The target is a transcriptional regulator from Coriobacteriaceae, possibly just one domain of it: MPIVMRLDRVMADRKMSSLELAEKVGISPVNISRIKTGRLKGIRFSTLTAMCEALHCKPGDIIDYMSDDEYAEAFGAASGAEHDSGSSGRA

The starting antibody Fv, numbered sequentially along each chain, is: VH: EVQLVESGGGLVQPGGSLKLSCAASGFTFKDAEVHWVRQASGKGLEWVGRIKNYDNDYATAYAASMRGRLTISRDDSKNTAFLQMNSLKSDDTAMYYCVIEVEDPVYQWGQGTLVTVSS VL: DIVMTQSPLSLSVTPGEPASISCRSSQSLLNQQGYNLLEWYLQKPGQSPQPLIYLASNRASGVPDRFSGSGSGTDFTLKIIRVEAEDAGTYYCMQDLPEPFTFGQGTRLEIK

Predicted structure:
């Protein structure tokens, strides 16, 4: 999944706890955790709006994109390189 | 205090049907993704399926071994998820658990409900 | 489906001695946010599975610090520094990266 959530960085920068953010946004701390750890695959625009309002940030601060090449570069050796698709995709 | 209580198990003949319930309390159920996992006596654990929350359109998914025989549903106003099982076979005999991520990021398991399919 | 392979399938340990259980996945469990989506559970006789380790290396609430998890990608290890009688049961690893969620076949730990 190439979309990456950067919520943990924004929360740290704003010194915002998961409980505090959950209350401000109106979702459970479990959903905050799933977003932070990449286990929640979808987010409503209304939830994203509330997060931006609570954290005083832009959607681009929370949502990022990581190409397969960027993933391999960041995590290639640690991921165990299950597939060698050519010269540039090596783990 | 978080509680997950399965019910609706019992003895059923092959070809029969059962509807299992998972009653939840102590957390915000409507935001949770609900999974069902089973375990035949003395055997390992097998994921059966799940239903997502409202924000993910209540989307369902099922294990290939169970496809076409299951319907997972939920009623958020009653904090309850359901597993409808049809065309039951003897190898569906197992303990059935509901499994929900309640706290970051740990899955909570209910006590299970036993389904016995006996000819 | 991701195949989860545990070893050993059974071990018998003298109280106070260490135990180590391996779990290998057929594909990397490291997601694009840098988390390994690997869980460890203990199922004591007559009970439902209870969480031990989440995200490969974090202890669940109430789990003694004699339990530790390590590993990344495809190779993971659960260690118990000093086994106690209450640790008896069957240990499972589970991945929740893609569906279907899959489990190791289990490792039965007996206390001598």
């Amino acid at each position: 999944m190439p979309i990456v959530m950067r919520l943990d960085r924004v929360m740290a920068d704003r010194k915002m706890s998961s409980l505090e953010l959950a209350e401000k946004v109106g979702i459970s701390p479990v959903n905050i955790s799933r977003i932070k750890t990449g286990r929640l695959k979808g987010i409503r625009f209304s939830t994203l709006t509330a997060m931006c309002e609570a954290l005083h940030c832009k959607p681009g601060d929370i949502i990022d994109y990581m190409s397969d090449d960027e993933y391999a570069e960041a995590f290639g050796a640690a991921s165990g390189a299950e597939h060698d698709s050519g010269s540039s995709g090596r783990a | 205090e978080v509680q997950l209580v399965e019910s609706g198990g019992g003895l059923v003949q092959p070809g029969g049907s059962l509807k299992l319930s998972c009653a939840a309390s102590g957390f915000t159920f409507k935001d949770a993704e609900v999974h069902w996992v089973r375990q035949a006596s003395g055997k390992g654990l097998e994921w059966v399926g799940r239903i997502k929350n409202y924000d993910n359109d209540y989307a369902t998914a099922y294990a290939a071994s169970m496809r076409g025989r299951l319907t997972i549903s939920r009623d958020d106003s009653k904090n309850t998820a359901f597993l409808q099982m049809n065309s039951l076979k003897s190898d569906d005999t197992a303990m059935y658990y509901c499994v929900i991520e309640v706290e970051d990021p740990v899955y909570q398991w209910g006590q299970g409900t036993l389904v016995t399919v006996s000819s | 489906d991701i195949v989860m392979t545990q070893s050993p399938l059974s071990l018998s340990v003298t109280p106070g001695e260490p135990a180590s259980i391996s779990c290998r996945s057929s594909q990397s469990l490291l997601n694009q946010q840098g988390y390994n989506l690997l869980e460890w559970y203990l199922q004591k006789p007559g009970q439902s599975p209870q969480p031990l380790i989440y995200l490969a290396s974090n202890r669940a609430s109430g789990v003694p610090d004699r339990f530790s998890g390590s590993g990344s990608g495809t190779d993971f290890t659960l260690k118990i520094i000093r086994v106690e009688a209450e640790d008896a049961g069957t240990y499972y690893c589970m991945q929740d990266l893609p569906e279907p969620f899959t489990f190791g076949q289990g490792t039965r730990l007996e206390i001598k």

All structures and binding outcomes here are computed predictions, with no measured affinities behind them.

Step 1 combines heavy-chain Glu101Asp with light-chain Gly34Ile and Asp96Trp, and the result underperforms the starting design in silico. The swaps fall in CDR-H3, CDR-L1 and CDR-L3, respectively. Neither antibody can be placed reliably on the target, so contacts cannot explain the drop. The starting design remains the reference, meaning the best design so far, on which each new step is built.

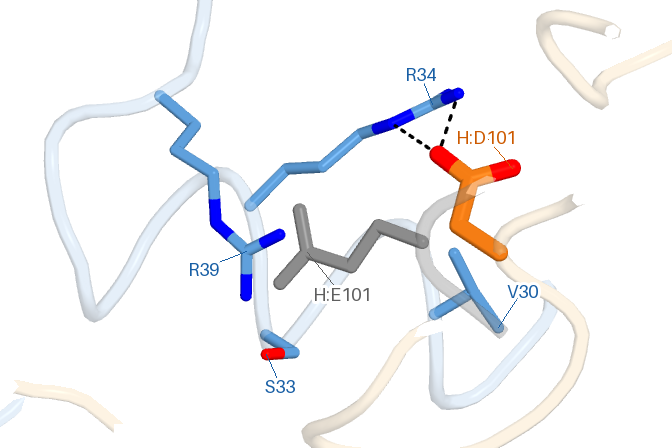
Heavy-chain Glu101Asp with target Val30, Ser33, Arg34 and Arg39; in close-ups the old side chain is gray, the new one orange and the target's residues blue. These views use one predicted model apiece and draw its polar contacts as dashes; some don't hold up in repeat predictions, and the text doesn't count them.

Step 2 tries heavy-chain Thr28Leu, Asp55Asn and Glu103Asp, one in each heavy-chain CDR, and is expected to give a weaker binder. The set adds a hydrophobic side chain, removes one negative charge and shortens another acid. With the binding mode still uncertain, there is no telling which matters, and all three are dropped.

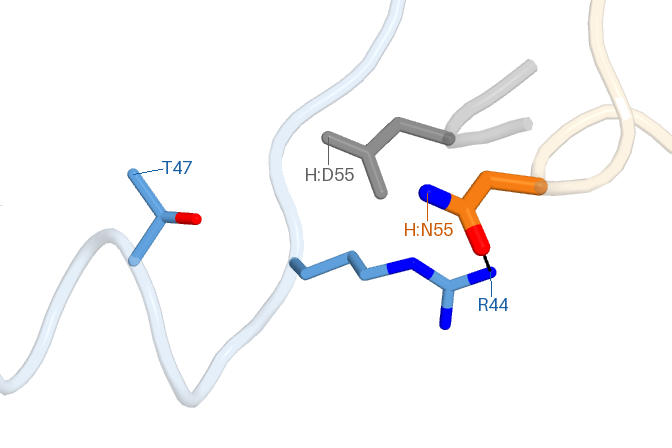
Heavy-chain Asp55Asn with target Arg44 and Thr47.

In step 3, heavy-chain Lys52Tyr in CDR-H2 outperforms the reference in silico. A credible pose now emerges, with the tyrosine just grazing target Lys41. Such a light contact seems too little to explain the gain, so the benefit may come from removing a positive charge that would face another lysine. This design becomes the reference.

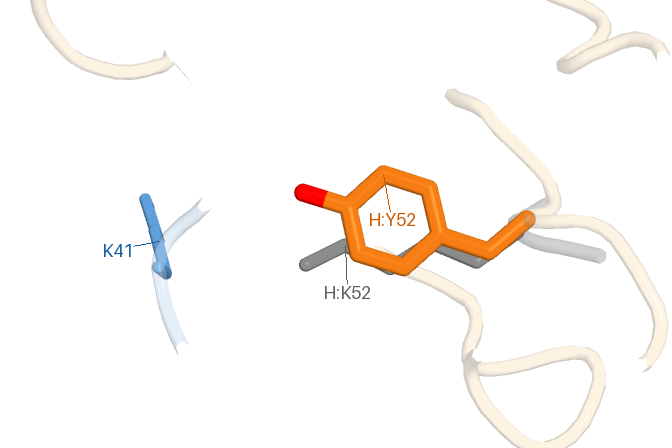
Heavy-chain Lys52Tyr with target Lys41, the old binder laid onto the new pose.

Step 4 makes heavy-chain Asp55Glu with light-chain Asn31Leu and Tyr35Ser, and is far inferior by the score. In the reference, the backbone of heavy-chain Asp55 hydrogen-bonds to target Arg44. In CDR-L1, Asn31 bonds to the backbone of target Thr37 while Tyr35 rests against that residue. The variant has no dependable pose. Leucine cannot make asparagine's side-chain bond, which is a possible cause, but the three swaps are not separated. None is kept.

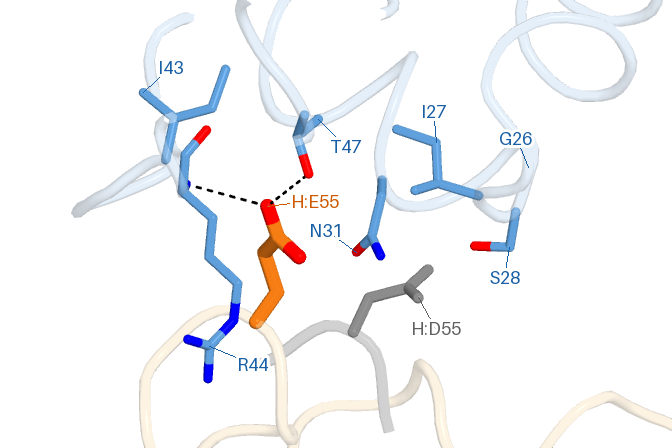
Heavy-chain Asp55Glu with target Ser28, Asn31, Arg44 and their neighbors.

Heavy-chain Asp55Val and Pro105Ser join light-chain Leu30Val in step 5, giving what is expected to be a stronger binder. Heavy-chain position 55 trades its backbone bond to target Arg44 for packing against target Asn31 and Leu40. In CDR-H3, Pro105 only lay against target Arg39, whereas serine hydrogen-bonds to it. Light-chain Val30 keeps the leucine's backbone bond to target Tyr71 and its packing on Phe75.

Elsewhere, heavy-chain Glu101 gains a backbone bond to target Arg34, and heavy-chain Asp104 now packs against Arg34 and bonds to target Thr37. A better-seated CDR-H3 may be the reason for the gain, though no one swap can claim it. All three enter the reference.

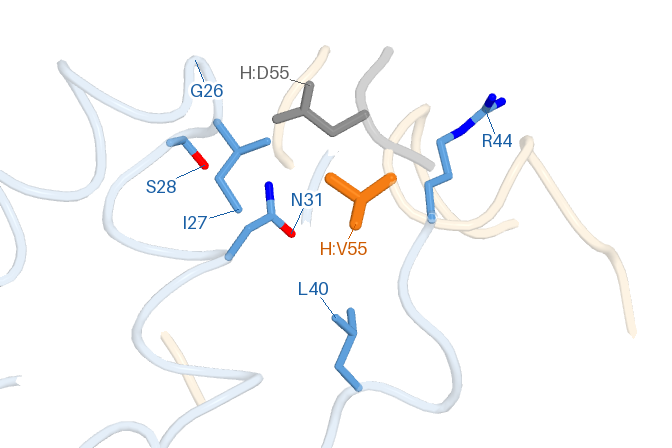
Heavy-chain Asp55Val with target Asn31, Leu40, Arg44 and their neighbors.

Step 6, light-chain Gln32Tyr in CDR-L1, is superior by the score. The glutamine bonded to the backbone of target Met1 and lay among Met1, Pro2, Val4, Met66 and Tyr71. Tyrosine gives up that bond and the Val4 contact, keeps the other packing, and hydrogen-bonds to target Asp68. An aromatic ring with a polar tip plausibly suits this largely hydrophobic patch with an acid at its edge. The swap is carried forward, although heavy-chain Glu33 loses a salt bridge to target Arg34 and light-chain Gln33 a bond to the backbone of target Lys36.

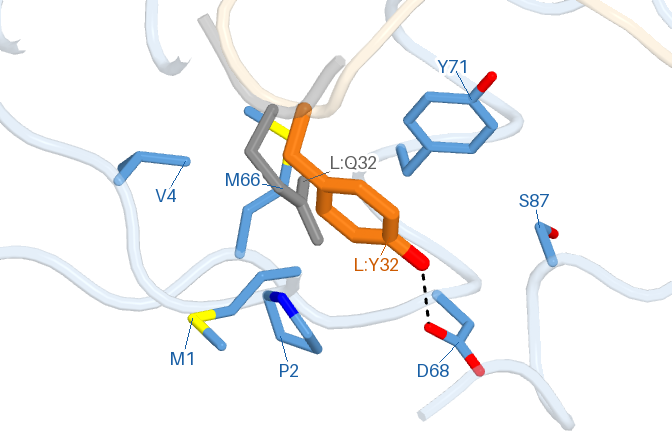
Light-chain Gln32Tyr with target Met1, Pro2, Val4, Met66, Asp68 and Tyr71.

Step 7 brings heavy-chain Asn53Leu and Val55Asp together with light-chain Tyr35Ser, and it outperforms the reference in silico. The pose shifts. Heavy-chain position 53 loses its hydrogen bond to target Asn31, with the leucine only brushing Asn31 and Arg34, but the restored Asp55 forms a salt bridge with target Arg44. Light-chain Ser35 still packs against target Thr37 and adds a bond to its backbone.

Heavy-chain Glu33 also pairs with target Lys41, heavy-chain Ser105 packs against target Arg39, and light-chain Asn31 bonds to the backbone of target Gly38. Heavy-chain Glu101 loses its backbone bond to target Arg34. Better charge pairing is a reasonable reading, and this becomes the reference. Tyr35Ser was also part of step 4, a reminder that a group's outcome says little about each member.

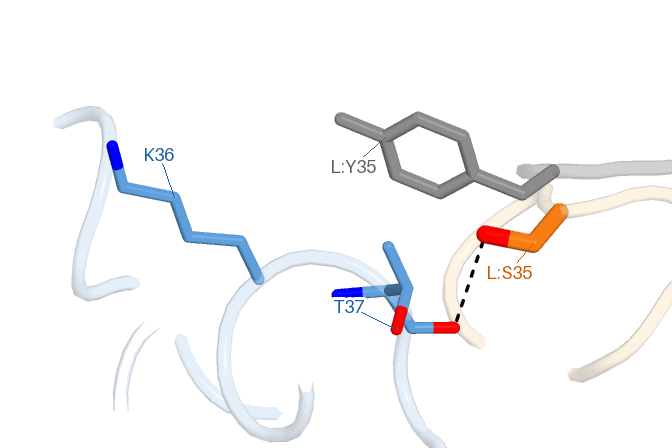
Light-chain Tyr35Ser with target Lys36 and Thr37.

With light-chain Ser35Asp alone, step 8 is expected to be a much weaker binder. The serine's packing and backbone bond at target Thr37 give way to an unresolved binding mode. Tyrosine managed here without that bond, so the likelier problem is a negative charge pressed against the target's backbone. Serine stays.

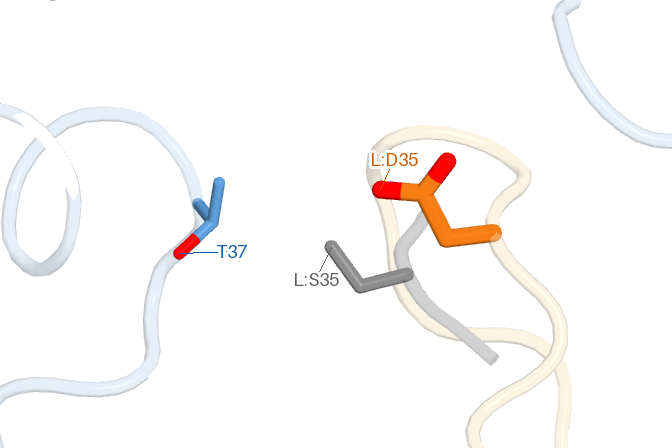
Light-chain Ser35Asp with target Thr37.

Step 9 tests light-chain Gln33Leu, which underperforms badly in silico. Glutamine bonds to the backbone of target Met5 and packs against Met5, Thr37 and Gly38. Leucine lies against target Lys36, Thr37 and Gly38 but loses Met5 entirely. The pose moves, and light-chain Tyr32 loses target Met1 and Asp68 while picking up Val4. A new salt bridge from heavy-chain Asp57 to target Arg44 does not compensate. The glutamine amide appears to hold CDR-L1 in register, and it is retained.

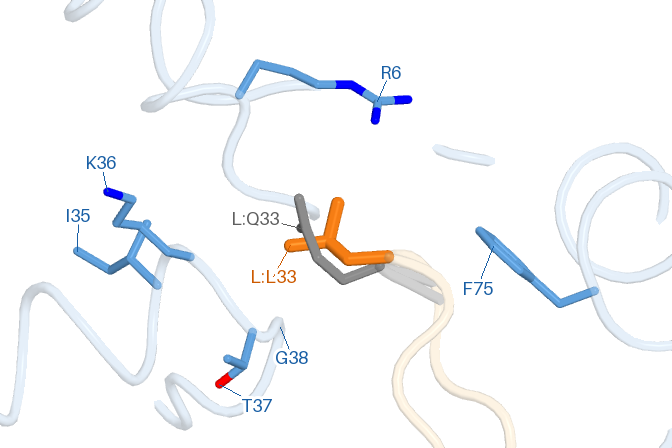
Light-chain Gln33Leu with target Lys36, Thr37, Gly38 and their neighbors, the old binder laid onto the new pose.

Heavy-chain Leu53Met, step 10, comes out about level by the score. Leucine skims target Asn31 and Arg34, and methionine skims only Arg34. Exchanging similar hydrophobic side chains at so marginal a contact seems to matter little, and the reference is unchanged.

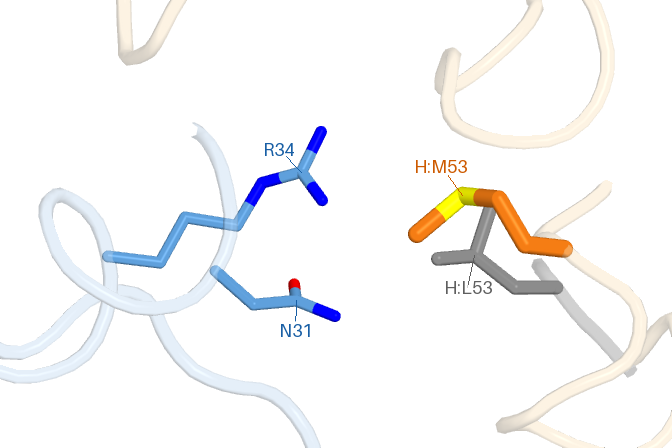
Heavy-chain Leu53Met with target Asn31 and Arg34.

Step 11 is light-chain Gln33Ile, and it is far inferior by the score. No reliable pose remains. Like leucine, isoleucine has no amide with which to bond to the backbone of target Met5, which strengthens the inference that hydrophobic packing cannot replace the glutamine. The swap is discarded.

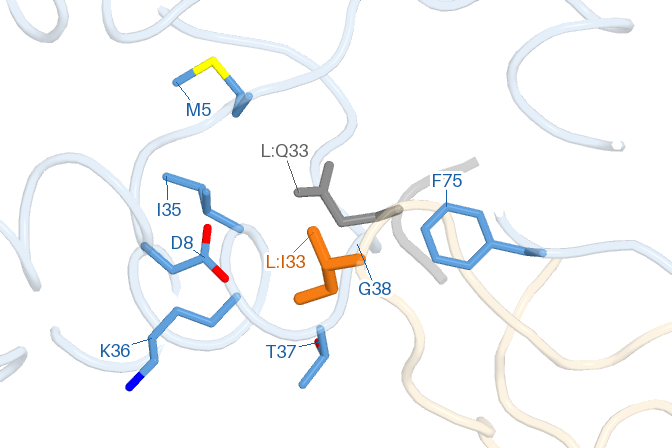
Light-chain Gln33Ile with target Met5, Lys36, Thr37, Gly38 and their neighbors.

In step 12, light-chain Asp96Tyr performs much like the reference in silico. This CDR-L3 position exchanges a salt bridge with target Arg39 for packing against it. Heavy-chain Glu33 gains a salt bridge to that arginine, while heavy-chain Ser105 stops packing on it. Another acid stepping in may explain the even result. Asp96 is kept.

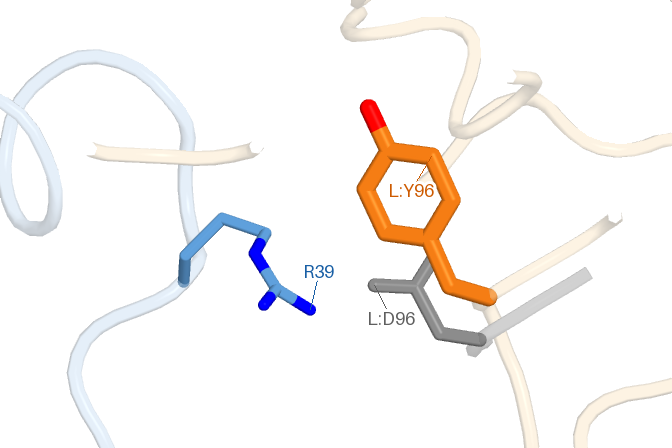
Light-chain Asp96Tyr with target Arg39.

Step 13 combines heavy-chain Asp31Gln, Leu53Ala and Tyr107Val, and is expected to be a far weaker binder. In CDR-H1, position 31 loses its backbone bond to target Arg34 and lies against target Ser28 instead. Ala53 makes no lasting contact, and neither does Val107, where tyrosine had hydrogen-bonded to target Arg39.

The pose shifts, costing heavy-chain Asp55 its salt bridge with target Arg44 and heavy-chain Asp104 its packing against target Ser33 and Arg34. Other heavy-chain acids find new partners, but apparently not enough to offset these losses. The blame cannot be divided, and the set is dropped.

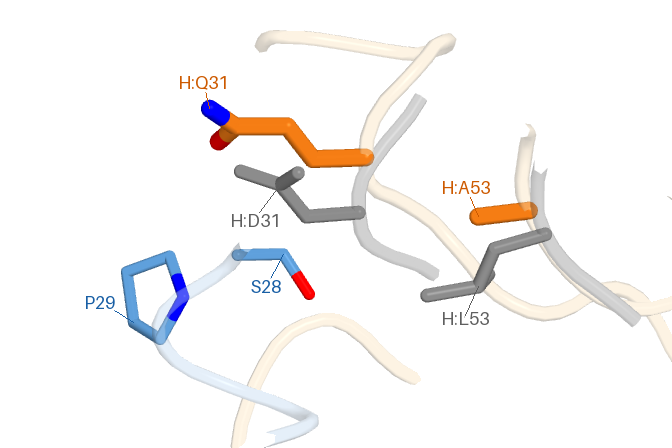
Heavy-chain Asp31Gln and Leu53Ala with target Ser28 and Pro29, the old binder laid onto the new pose.

Heavy-chain Asp31Arg with light-chain Gln27Tyr and Ser35His makes up step 14, which underperforms in silico. Heavy-chain Arg31 preserves the backbone bond to target Arg34, though it brings a positive charge near that arginine. Light-chain position 27 has no steady contact either way, and His35 packs against target Thr37 without serine's backbone bond. The charge reversal or the missing bond could be responsible. The reference stands.

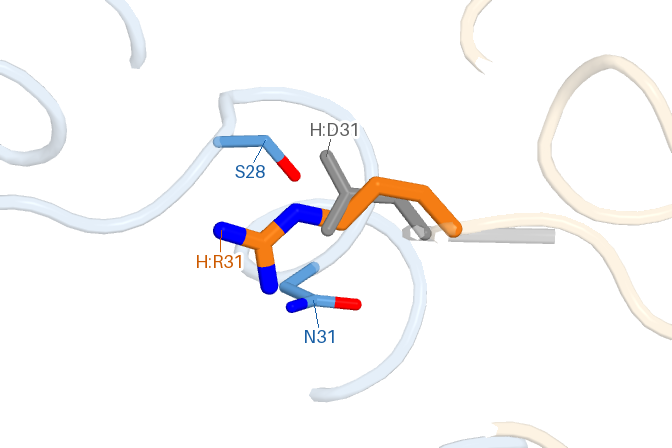
Heavy-chain Asp31Arg with target Ser28 and Asn31.

Step 15, light-chain Ser28Asp, is expected to bind about as well as the reference. Both side chains only graze target Tyr71, so the added charge probably sits at the rim of the interface with little to do. It is not adopted.

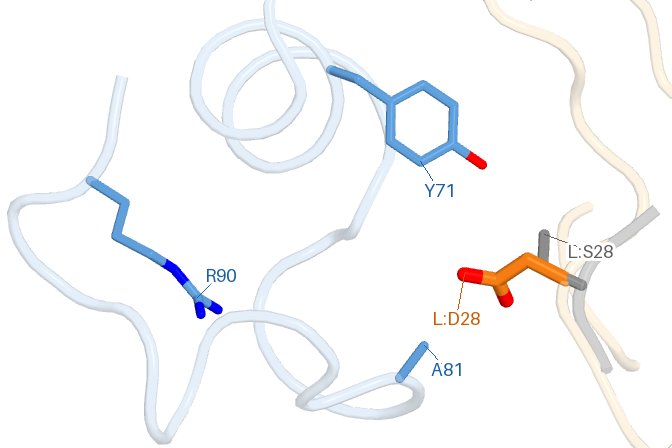
Light-chain Ser28Asp with target Tyr71, Ala81 and Arg90.

Step 16 makes light-chain Tyr32His, Ser35Gln and Leu55Arg, a combination that is inferior by the score. His32 keeps the tyrosine's packing partners but bonds to the backbone of target Met1 instead of Asp68, much as glutamine did. Gln35 touches target Thr37 without the backbone bond. In CDR-L2, Arg55 still skims Thr37 but no longer target Arg39. Heavy-chain Asp55 and Asp57 gain interactions with target Arg44, yet these seem not to cover the light-chain losses. None of the swaps is kept.

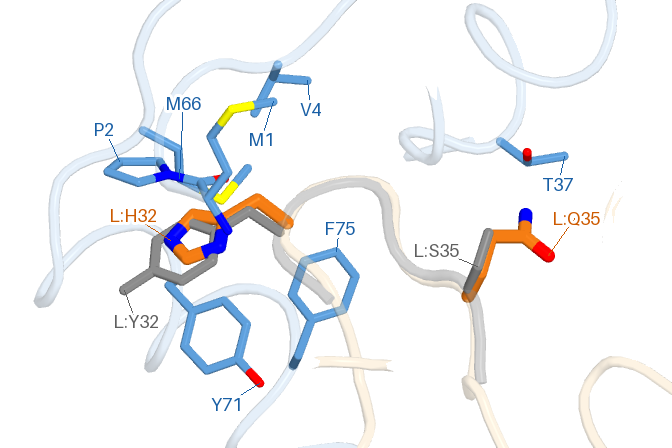
Light-chain Tyr32His and Ser35Gln with target Met1, Pro2, Thr37, Met66, Tyr71 and their neighbors.

For step 17, heavy-chain Tyr52Phe accompanies light-chain Tyr32Ile and Gln33Tyr, and the design falls far below the reference in silico. The model can no longer place it with confidence. The original residues supplied packing against target Lys41, the contacts around target Asp68, and the bond to the backbone of target Met5, respectively. Replacing light-chain Gln33 is a natural suspect after steps 9 and 11, although the other swaps may contribute. All are rejected.

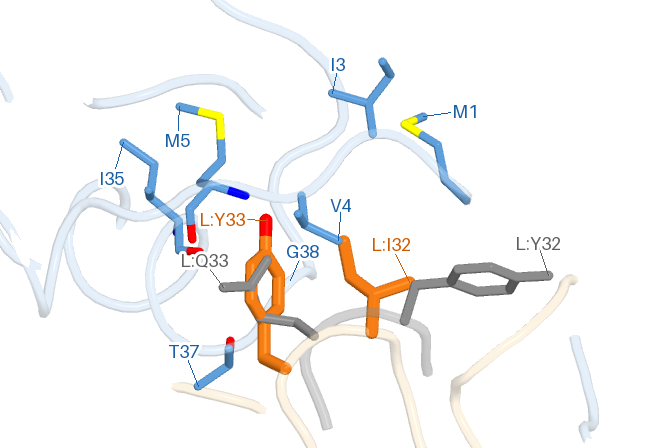
Light-chain Gln33Tyr and Tyr32Ile with target Met1, Val4, Met5, Thr37 and Gly38, the variant laid onto the earlier design's pose.

Step 18, heavy-chain Tyr54Phe in CDR-H2, is roughly tied by the score. Tyrosine bonds to target Arg44 through its backbone, while phenylalanine makes only slight contact. Neither that bond nor the hydroxyl appears essential, and the reference stays.

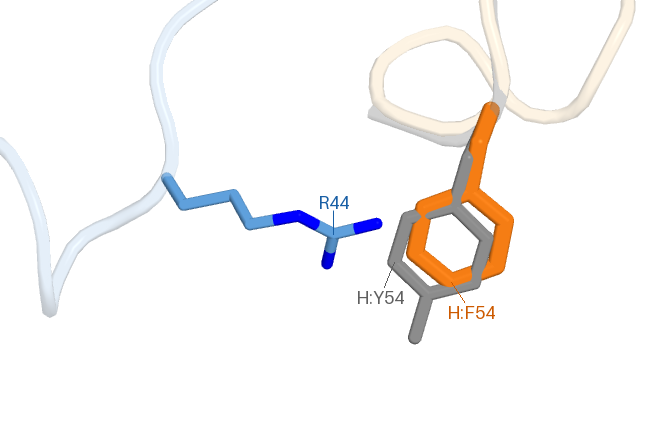
Heavy-chain Tyr54Phe with target Arg44.

The best design overall is the one from step 7, which has a confidently predicted interface and far outperforms the start in silico. It carries heavy-chain Lys52Tyr, Asn53Leu and Pro105Ser, plus light-chain Leu30Val, Gln32Tyr and Tyr35Ser.

Its sequence is: VH: EVQLVESGGGLVQPGGSLKLSCAASGFTFKDAEVHWVRQASGKGLEWVGRIYLYDNDYATAYAASMRGRLTISRDDSKNTAFLQMNSLKSDDTAMYYCVIEVEDSVYQWGQGTLVTVSS VL: DIVMTQSPLSLSVTPGEPASISCRSSQSLVNYQGSNLLEWYLQKPGQSPQPLIYLASNRASGVPDRFSGSGSGTDFTLKIIRVEAEDAGTYYCMQDLPEPFTFGQGTRLEIK

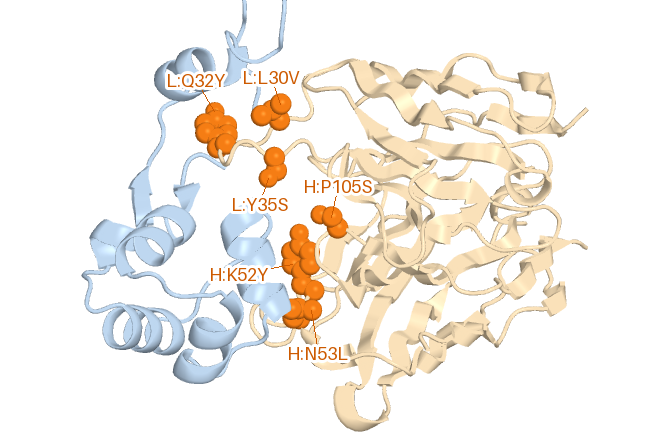
The whole final complex, with the target in pale blue, the binder in pale orange and the side chains that differ from the start as orange spheres.

For this target, the predictions favor acids and hydrogen-bonding side chains facing its basic residues. Heavy-chain Glu33 pairs with target Lys41, Asp55 with Arg44, and Glu101 with Arg34 and Arg39. Target Arg39 is the hub, also engaging heavy-chain Asp104, Ser105 and Tyr107 and light-chain Leu37 and Asp96. Beside target Lys41, heavy-chain position 52 does better with tyrosine than with lysine.

In CDR-L1, the predictions favor neutral side chains that fit closely. The clearest cases are light-chain Gln33, bonding to the backbone of target Met5, and Tyr32, filling the hydrophobic patch and reaching target Asp68. Light-chain Asn31 and Ser35 bond to the target backbone around Thr37, and Val30 rests against target Phe75. The swaps to avoid are hydrophobic replacements for light-chain Gln33 and aspartate at light-chain position 35. Heavy-chain positions 53 and 54 and light-chain positions 28 and 96 tolerate the single swaps tried there, with no predicted gain.